# Designing a minibinder for Pleckstrin homology domain-containing family J member 1

The target was Pleckstrin homology domain-containing family J member 1 from Callorhinchus milii.

Target sequence: MRYNEKELAFLSKLPAEKAAQLHMRGPKRGDAVKHRLVKLVVNFLFYFRIDEEEPAGALLLEQCKIQREEEASFSLVFVDEPERKFLFWCESKEQCEEWIEALTKASYENMRKSLISYRHKIKEITGKDPLEQYGISEETRFQI

Starting binder: QIFYYYDKAREFLSEVGDSDKLFEELEKYGLVNAYLSASSGDEEDEKKAEKIKEKIKKIFKEEGYSESKLNIFLNFMRKALLLYFEIILEKQ

This is the structural model for those sequences.
């Protein structure tokens, strides 16, 4: 699944679900710790050079693990590329915990789990298909 | 909040006027695709989700939209559905 630079730039300009200036280090041997504006939008984590409008990079929160490292740092590692590890340093333990929670919840896999759970809960509680309010009946869905 | 991602999907596709009817159809397909894809191993839901995704993809090709736009559109619809479900559950 690919995303081109133009469309990613559009996403990066949307209001963030969470944003902060963090120190981060890329996965390559010898990468330096950099000060970045880090911005969460849907399931993308963008990072920017300070005071720049164009993102320096974007990380798709899919097939990844977000793990605590030290008291105020966390890592993002991609399952299929374990050497591709990004490190982030926060200003406090509390900020670090907030980032870990936000990134985990925003991941594709976590959103999917939430949707599955909510779909079952809503049908059990209301007895109704949640999509009926959009005028999409069960009959309409099956005509496709 | 749900309308935010809905409106952003519309803005992202940059289709106004006659495209409002097209977008209404696309959003319904996008929401149904997200709903059916949130199945716990139900093969019928997965087959229907794939059929709907192919319809969306065909429309995107006809409009000259990139595969990147398709993927972002599907992400927006999935997020919109999640927020919609959260609102429903909060009211219960």
């Amino acid at each position: 699944m690919r995303y081109n630079e133009k469309e990613l730039a559009f996403l990066s300009k949307l209001p963030a679900e969470k944003a902060a200036q963090l120190h981060m280090r890329g996965p390559k041997r010898g990468d330096a710790v950099k000060h970045r504006l880090v911005k969460l939008v849907v399931n993308f984590l963008f990072y920017f050079r300070i005071d720049e409008e164009e993102p320096a990079g974007a990380l798709l929160l899919e097939q990844c693990k977000i793990q605590r490292e030290e008291e105020a740092s966390f890592s993002l590692v991609f399952v299929d590329e374990p050497e591709r590890k990004f490190l982030f340093w926060c200003e406090s333990k509390e900020q670090c915990e907030e980032w870990i929670e936000a990134l985990t919840k925003a991941s594709y896999e976590n959103m999917r789990k939430s949707l599955i759970s909510y779909r079952h809960k809503i049908k059990e509680i209301t007895g109704k298909d949640p999509l009926e309010q959009y005028g999409i009946s069960e009959e309409t869905r099956f005509q496709i | 909040q749900i309308f935010y991602y809905y409106d952003k999907a519309r803005e992202f596709l940059s289709e106004v006027g006659d495209s409002d009817k097209l977008f209404e159809e696309l959003e319904k397909y996008g929401l149904v695709n997200a709903y059916l894809s949130a199945s716990s191993g139900d093969e019928e839901d997965e087959k229907k989700a794939e059929k709907i995704k192919e319809k969306i993809k065909k429309i995107f090709k006809e409009e000259g939209y990139s595969e990147s736009k398709l993927n972002i559109f599907l992400n927006f619809m999935r997020k919109a559905l999640l927020l919609y479900f959260e609102i429903i559950l909060e009211k219960q």

Binding was never measured; every structure and outcome here came from a computational prediction.

## Helices 3 and 5 along the target's helical surface

In the first step, L36Q with R78Q had no predicted effect on binding, so the starting binder remained the working design. Binder position 36, in helix 3, only grazed the target either way. In helix 5, Q78 kept the arginine's contacts with target Y108 and L115 and added M111, suggesting that the positive charge was dispensable.

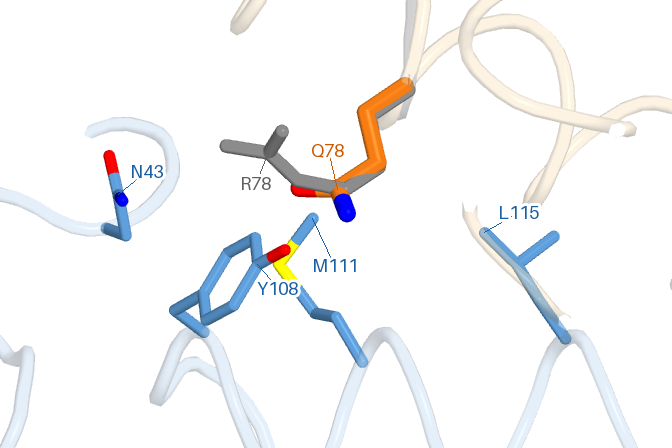
R78Q beside target Y108, M111 and L115, with the old side chain gray, the new one orange and target residues blue. In every panel, a dashed line is a polar contact in that particular model; the discussion ignores those that don't recur across predictions.

With L82A and Q92N in place, predicted binding was weaker than for the working design, and both were dropped. Binder L82, in helix 5, had rested against target S114, L115 and Y118, but alanine reached only L115. Terminal N92 still touched target I125, making the lost leucine packing the likelier cause.

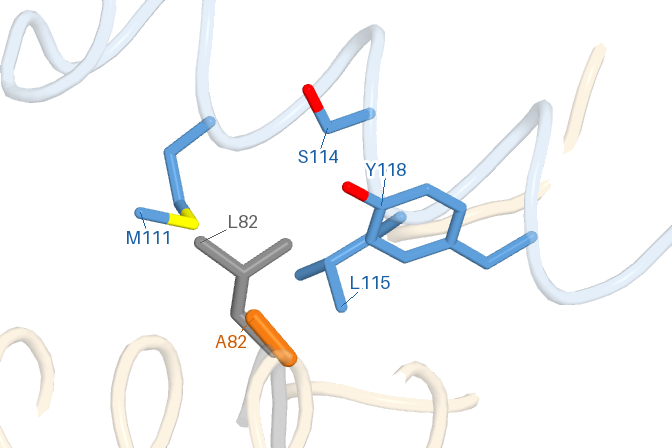
L82A with target S114, L115 and Y118.

As for F12A with Y35Q, the binder was predicted to bind worse, and the pair was discarded. In helix 1, A12 kept target F10 but lost E7. In helix 3, Y35 had hydrogen-bonded to target R119 and lain against P130 and L131, whereas glutamine retained only L131. Losing either ring could have mattered.

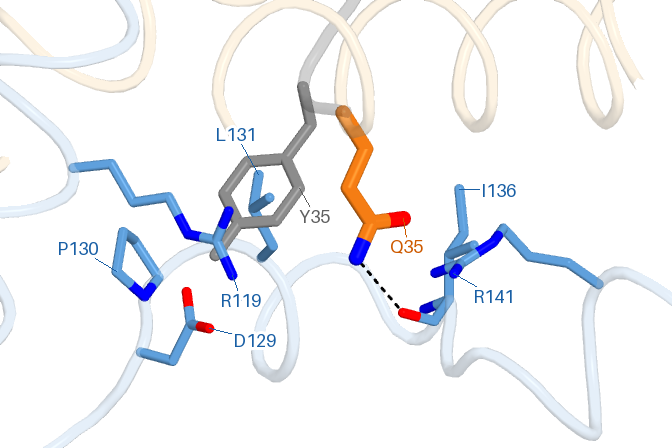
Y35Q with target R119, P130 and L131.

K28I with Y35L left predicted binding essentially unchanged and was not adopted. Position 28, in helix 2, touched target I136 either way. Binder L35 lost the side-chain hydrogen bond to target R119 but kept the backbone one, and nestled against P130, L131 and Y134. Hydrophobic contact therefore seemed more useful here than the tyrosine's hydroxyl.

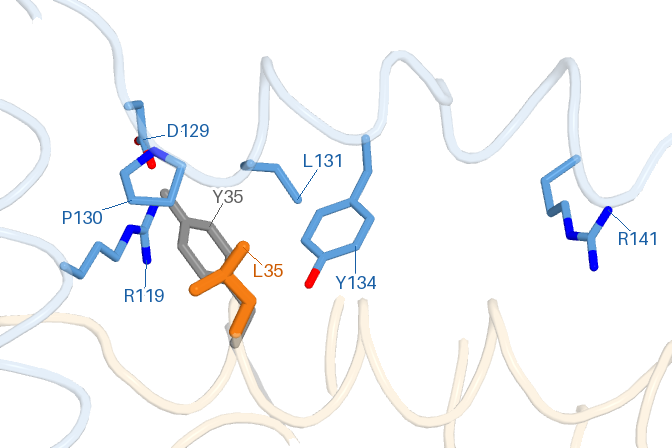
Y35L with target R119, P130, L131 and Y134.

With I2T and F85Y, modelled binding was about the same, so the working design stood. Near the binder's N-terminus, T2 gave up a faint contact with target Y134. In helix 5, Y85 occupied the phenylalanine's site among target L115, Y118, R119, I122 and P130, its hydroxyl finding no evident partner.

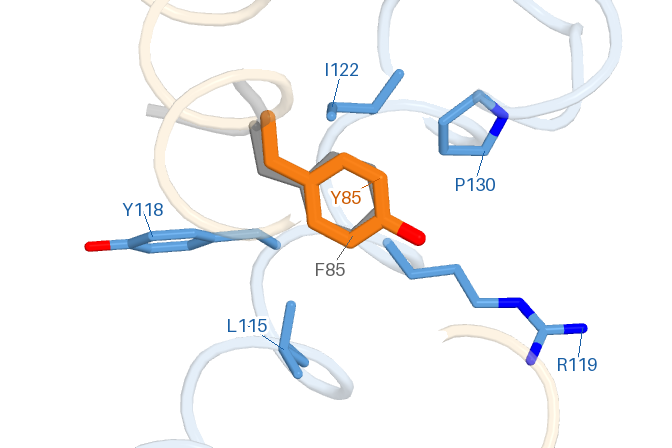
F85Y among target L115, Y118, R119, I122 and P130.

After K8R and Y84N, the binder was expected to bind less well, and neither was kept. In helix 1, R8 touched target L14 just as lysine had. In helix 5, Y84 had hydrogen-bonded to target Q133 and the backbone of P130. The shorter asparagine turned to Y134 instead, possibly a poor exchange.

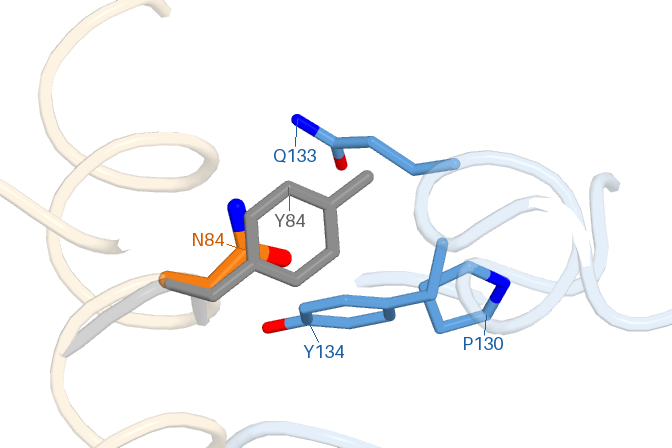
Y84N with target P130, Q133 and Y134.

## The contacts around target E7, F10 and V42

S39A with K69N improved predicted binding, and this became the working design. In helix 5, K69 had simply leaned on target E7, while asparagine hydrogen-bonded to it through both backbone and side chain. In helix 3, A39 lost a backbone hydrogen bond to target R112 and only brushed that area.

The pose also shifted, bringing binder S37 to target R119 and binder S40 to target L115, while binder Y35 lost several contacts. The bonds to E7 were a plausible benefit, but neither mutation was tested alone.

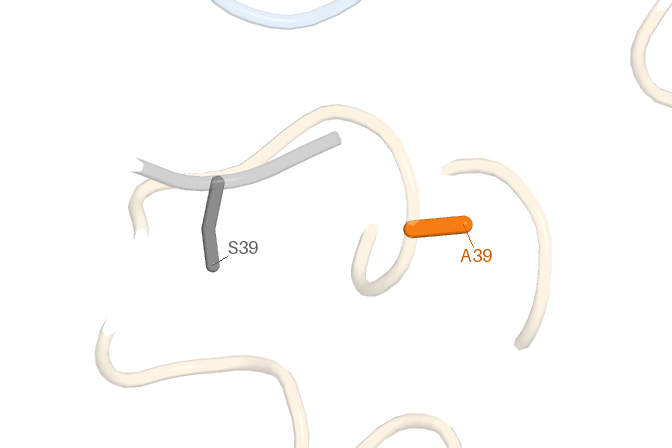
S39A, with the old binder laid onto the new pose and no target residue close enough to draw.

With Y6W and F76K in place, predicted binding was far weaker, and both were rejected. Binder F76, in helix 5, had covered target F10, L11, L14 and V42, and Y6, in helix 1, had touched target I136. Neither replacement held a steady contact, and the pose moved. A charged lysine probably suited the nonpolar patch poorly, though the tryptophan may have contributed.

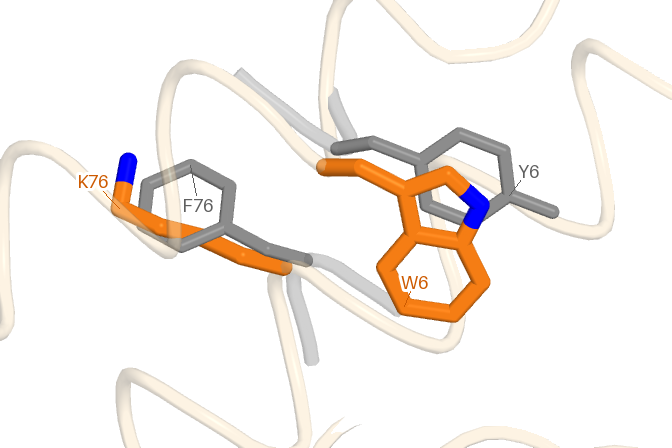
F76K and Y6W, with the old binder laid onto the new pose and no target residue close enough to draw.

As for Y5N with I72K, the binder fared far worse in the prediction, and the pair was abandoned. Y5, in helix 1, had hydrogen-bonded to target E17 and touched V42, while I72, in helix 5, had sat against target Y3, E7 and L11. The mutant could not be placed reliably, so its contacts were unknown. Burying a charge beside target L11 may have been costly.

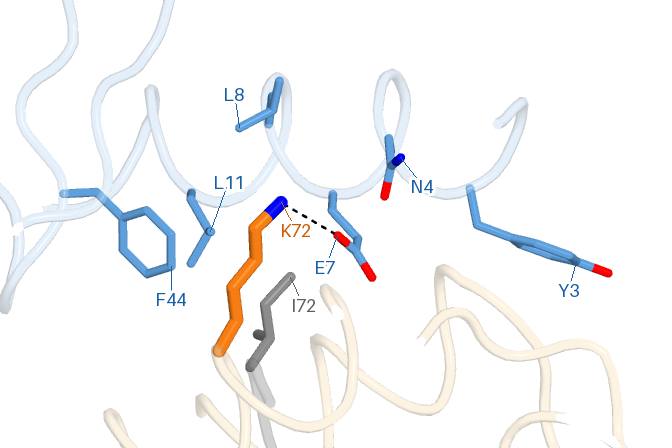
I72K with target Y3, E7 and L11.

## Around target L115 and Y118

N33R with F85Y made no real difference to predicted binding and was set aside. In helix 3, N33 had only skimmed target R141, while R33 hydrogen-bonded to the backbones of target L131 and I144, without apparent benefit. Binder Y85 kept the phenylalanine's contacts except target L131, again suggesting that either ring would serve.

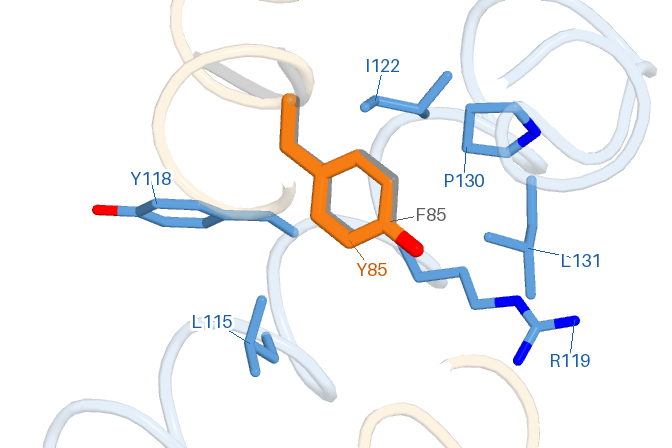
F85Y with target L115, Y118, I122 and L131.

With R78K and L81F, both in helix 5, modelled binding was weaker, and the working design was retained. Binder K78 kept target Y108 and added L115. F81 kept target L131 but exchanged L115 for I136, so the rigid ring may have fitted less well than leucine.

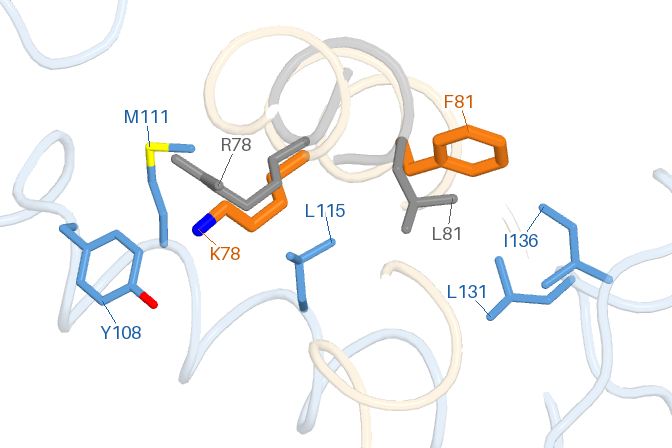
L81F and R78K with target Y108, L115, L131 and I136.

## The target's V42 to F44 segment and its neighbors

Given Y5N and E86R, the binder was expected to bind much worse, and neither was carried forward. Binder N5 lost the hydrogen bond to target E17 and scarcely reached V42. In helix 5, R86 still lay against target Y118. Y5N had now appeared in two large declines, which implicated the lost tyrosine, although the charge reversal at 86 could also have hurt.

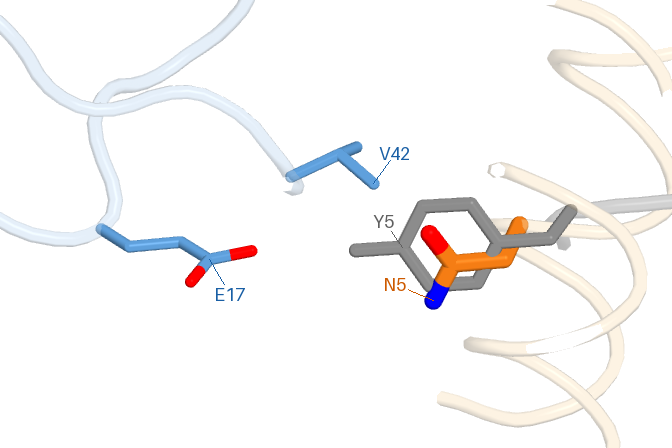
Y5N with target E17 and V42.

E11K with N75M strengthened predicted binding and gave a new working design. In helix 5, N75 had at most hydrogen-bonded to target N43, whereas methionine spread across V42, N43 and F44. In helix 1, K11 touched target F10 less than glutamate had. The flexible, nonpolar methionine was the likelier source of the gain, though it was not isolated.

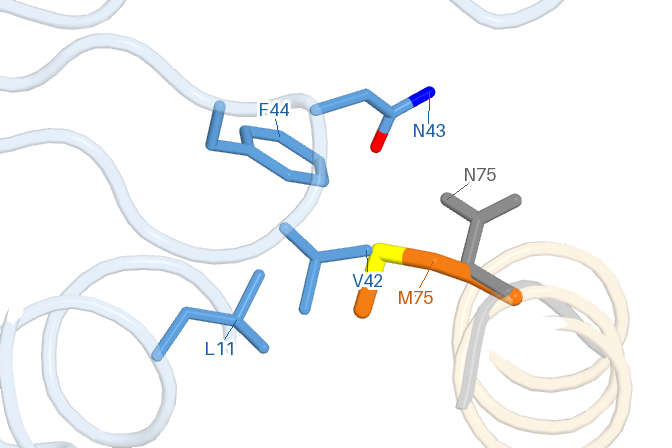
N75M with target V42, N43 and F44.

With S37Y and L81M in place, computed binding was much weaker, so both were discarded. In helix 3, Y37 kept the backbone hydrogen bond to target R119 and added side-chain bonds to R119 and D129, plus contact with L131. Binder M81 kept target L115 but lost L131 and Y134. The tyrosine may have crowded the space beside L131, and its extra contacts did not rescue the design.

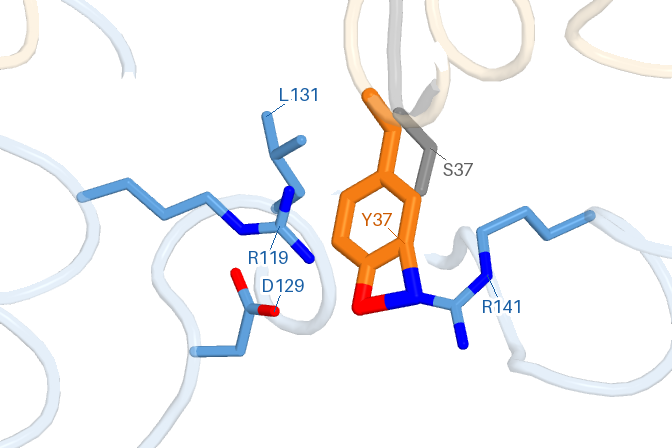
S37Y with target R119, D129 and L131.

As for L26F with R78Y, the binder ended up with poorer predicted binding, and the working design stayed. In helix 2, F26 lost a marginal contact with target F142. Binder Y78 added a hydrogen bond to target Y108 and reached M111 and L115. These gains did not explain the decline, although binder M75 did lose target F44 and binder Y4 lost target P15.

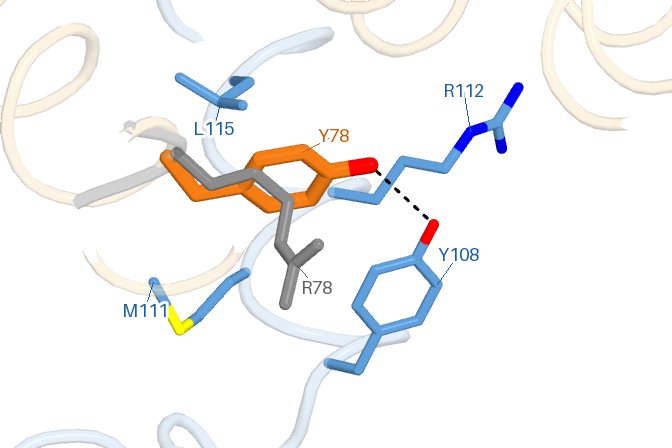
R78Y with target Y108, M111 and L115.

M75A with F76I sharply weakened predicted binding and was rejected. Binder A75 hardly reached target V42, N43 and F44, and I76 kept target L14 but lost F10 and L11. Both replacements were nonpolar, so this patch apparently needed size and reach as well as hydrophobicity.

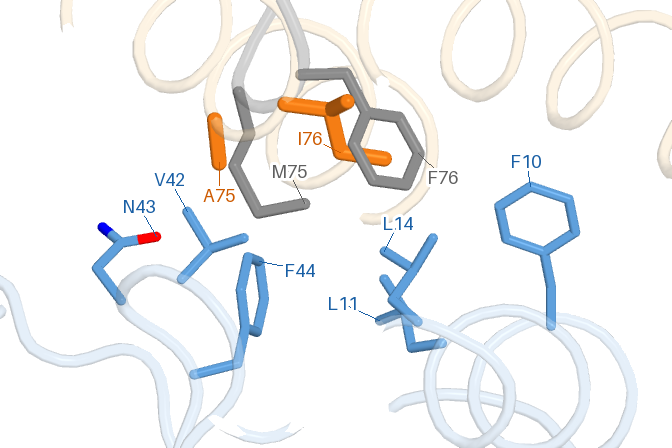
F76I and M75A with target F10, L11, L14, V42 and F44.

## Helix 3 beside target R119

With A39G and S40G, predicted binding fell below that of the working design, and neither was kept. Position 39 touched the target only lightly either way, but binder G40 lost the serine's hydrogen bond to target R119 and its contact with L115. Adjacent glycines may also have loosened the end of the helix.

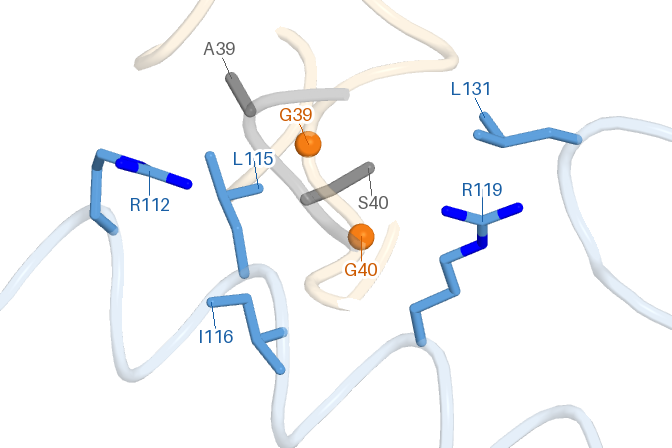
S40G and A39G with target R112, L115, I116 and R119.

## What the target wants from a binder

The best design carried E11K, S39A, K69N and N75M. It was predicted to bind far better than the starting binder, with a confidently modelled interface.

Final binder: QIFYYYDKARKFLSEVGDSDKLFEELEKYGLVNAYLSAASGDEEDEKKAEKIKEKIKKIFKEEGYSESNLNIFLMFMRKALLLYFEIILEKQ

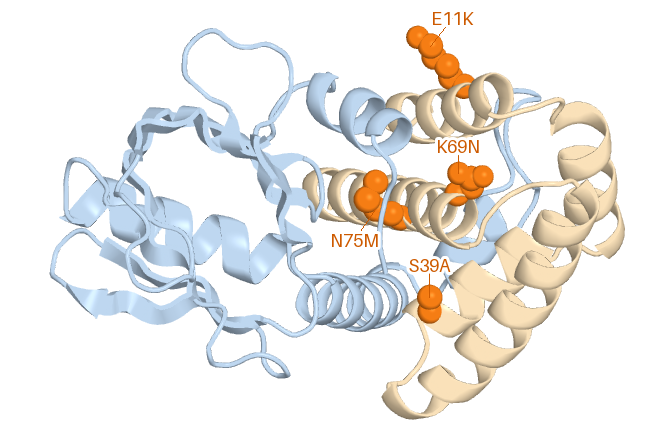
The final complex, with the target pale blue, the binder pale orange and side chains that differ from the start as orange spheres.

Binder helix 5 carried most of the interface. Because mutations came in pairs, individual preferences remained inferences. The predictions favored large nonpolar side chains over target L11 and its neighbors: I72, F76 and M75, the last reaching target V42 to F44. They also favored a hydrogen-bonding N69 facing target E7, and the helix 1 rings Y5 and F12 against target V42 and F10.

Around target L115, Y118 and L131, the predictions favored leucines at binder 81 and 82, phenylalanine or tyrosine at 85, and Y84 reaching the target's P130 backbone. Small polar S37 and S40 suited target R119, while binder 78 tolerated glutamine.

The predictions argued against lysine at 72 or 76, shrinking 5, 75, 76, 82 or 84, a bulky residue at 37, and paired glycines at 39 and 40. Added hydrogen bonds were no guarantee of stronger predicted binding, and preserving the nonpolar packing appeared the safer guide.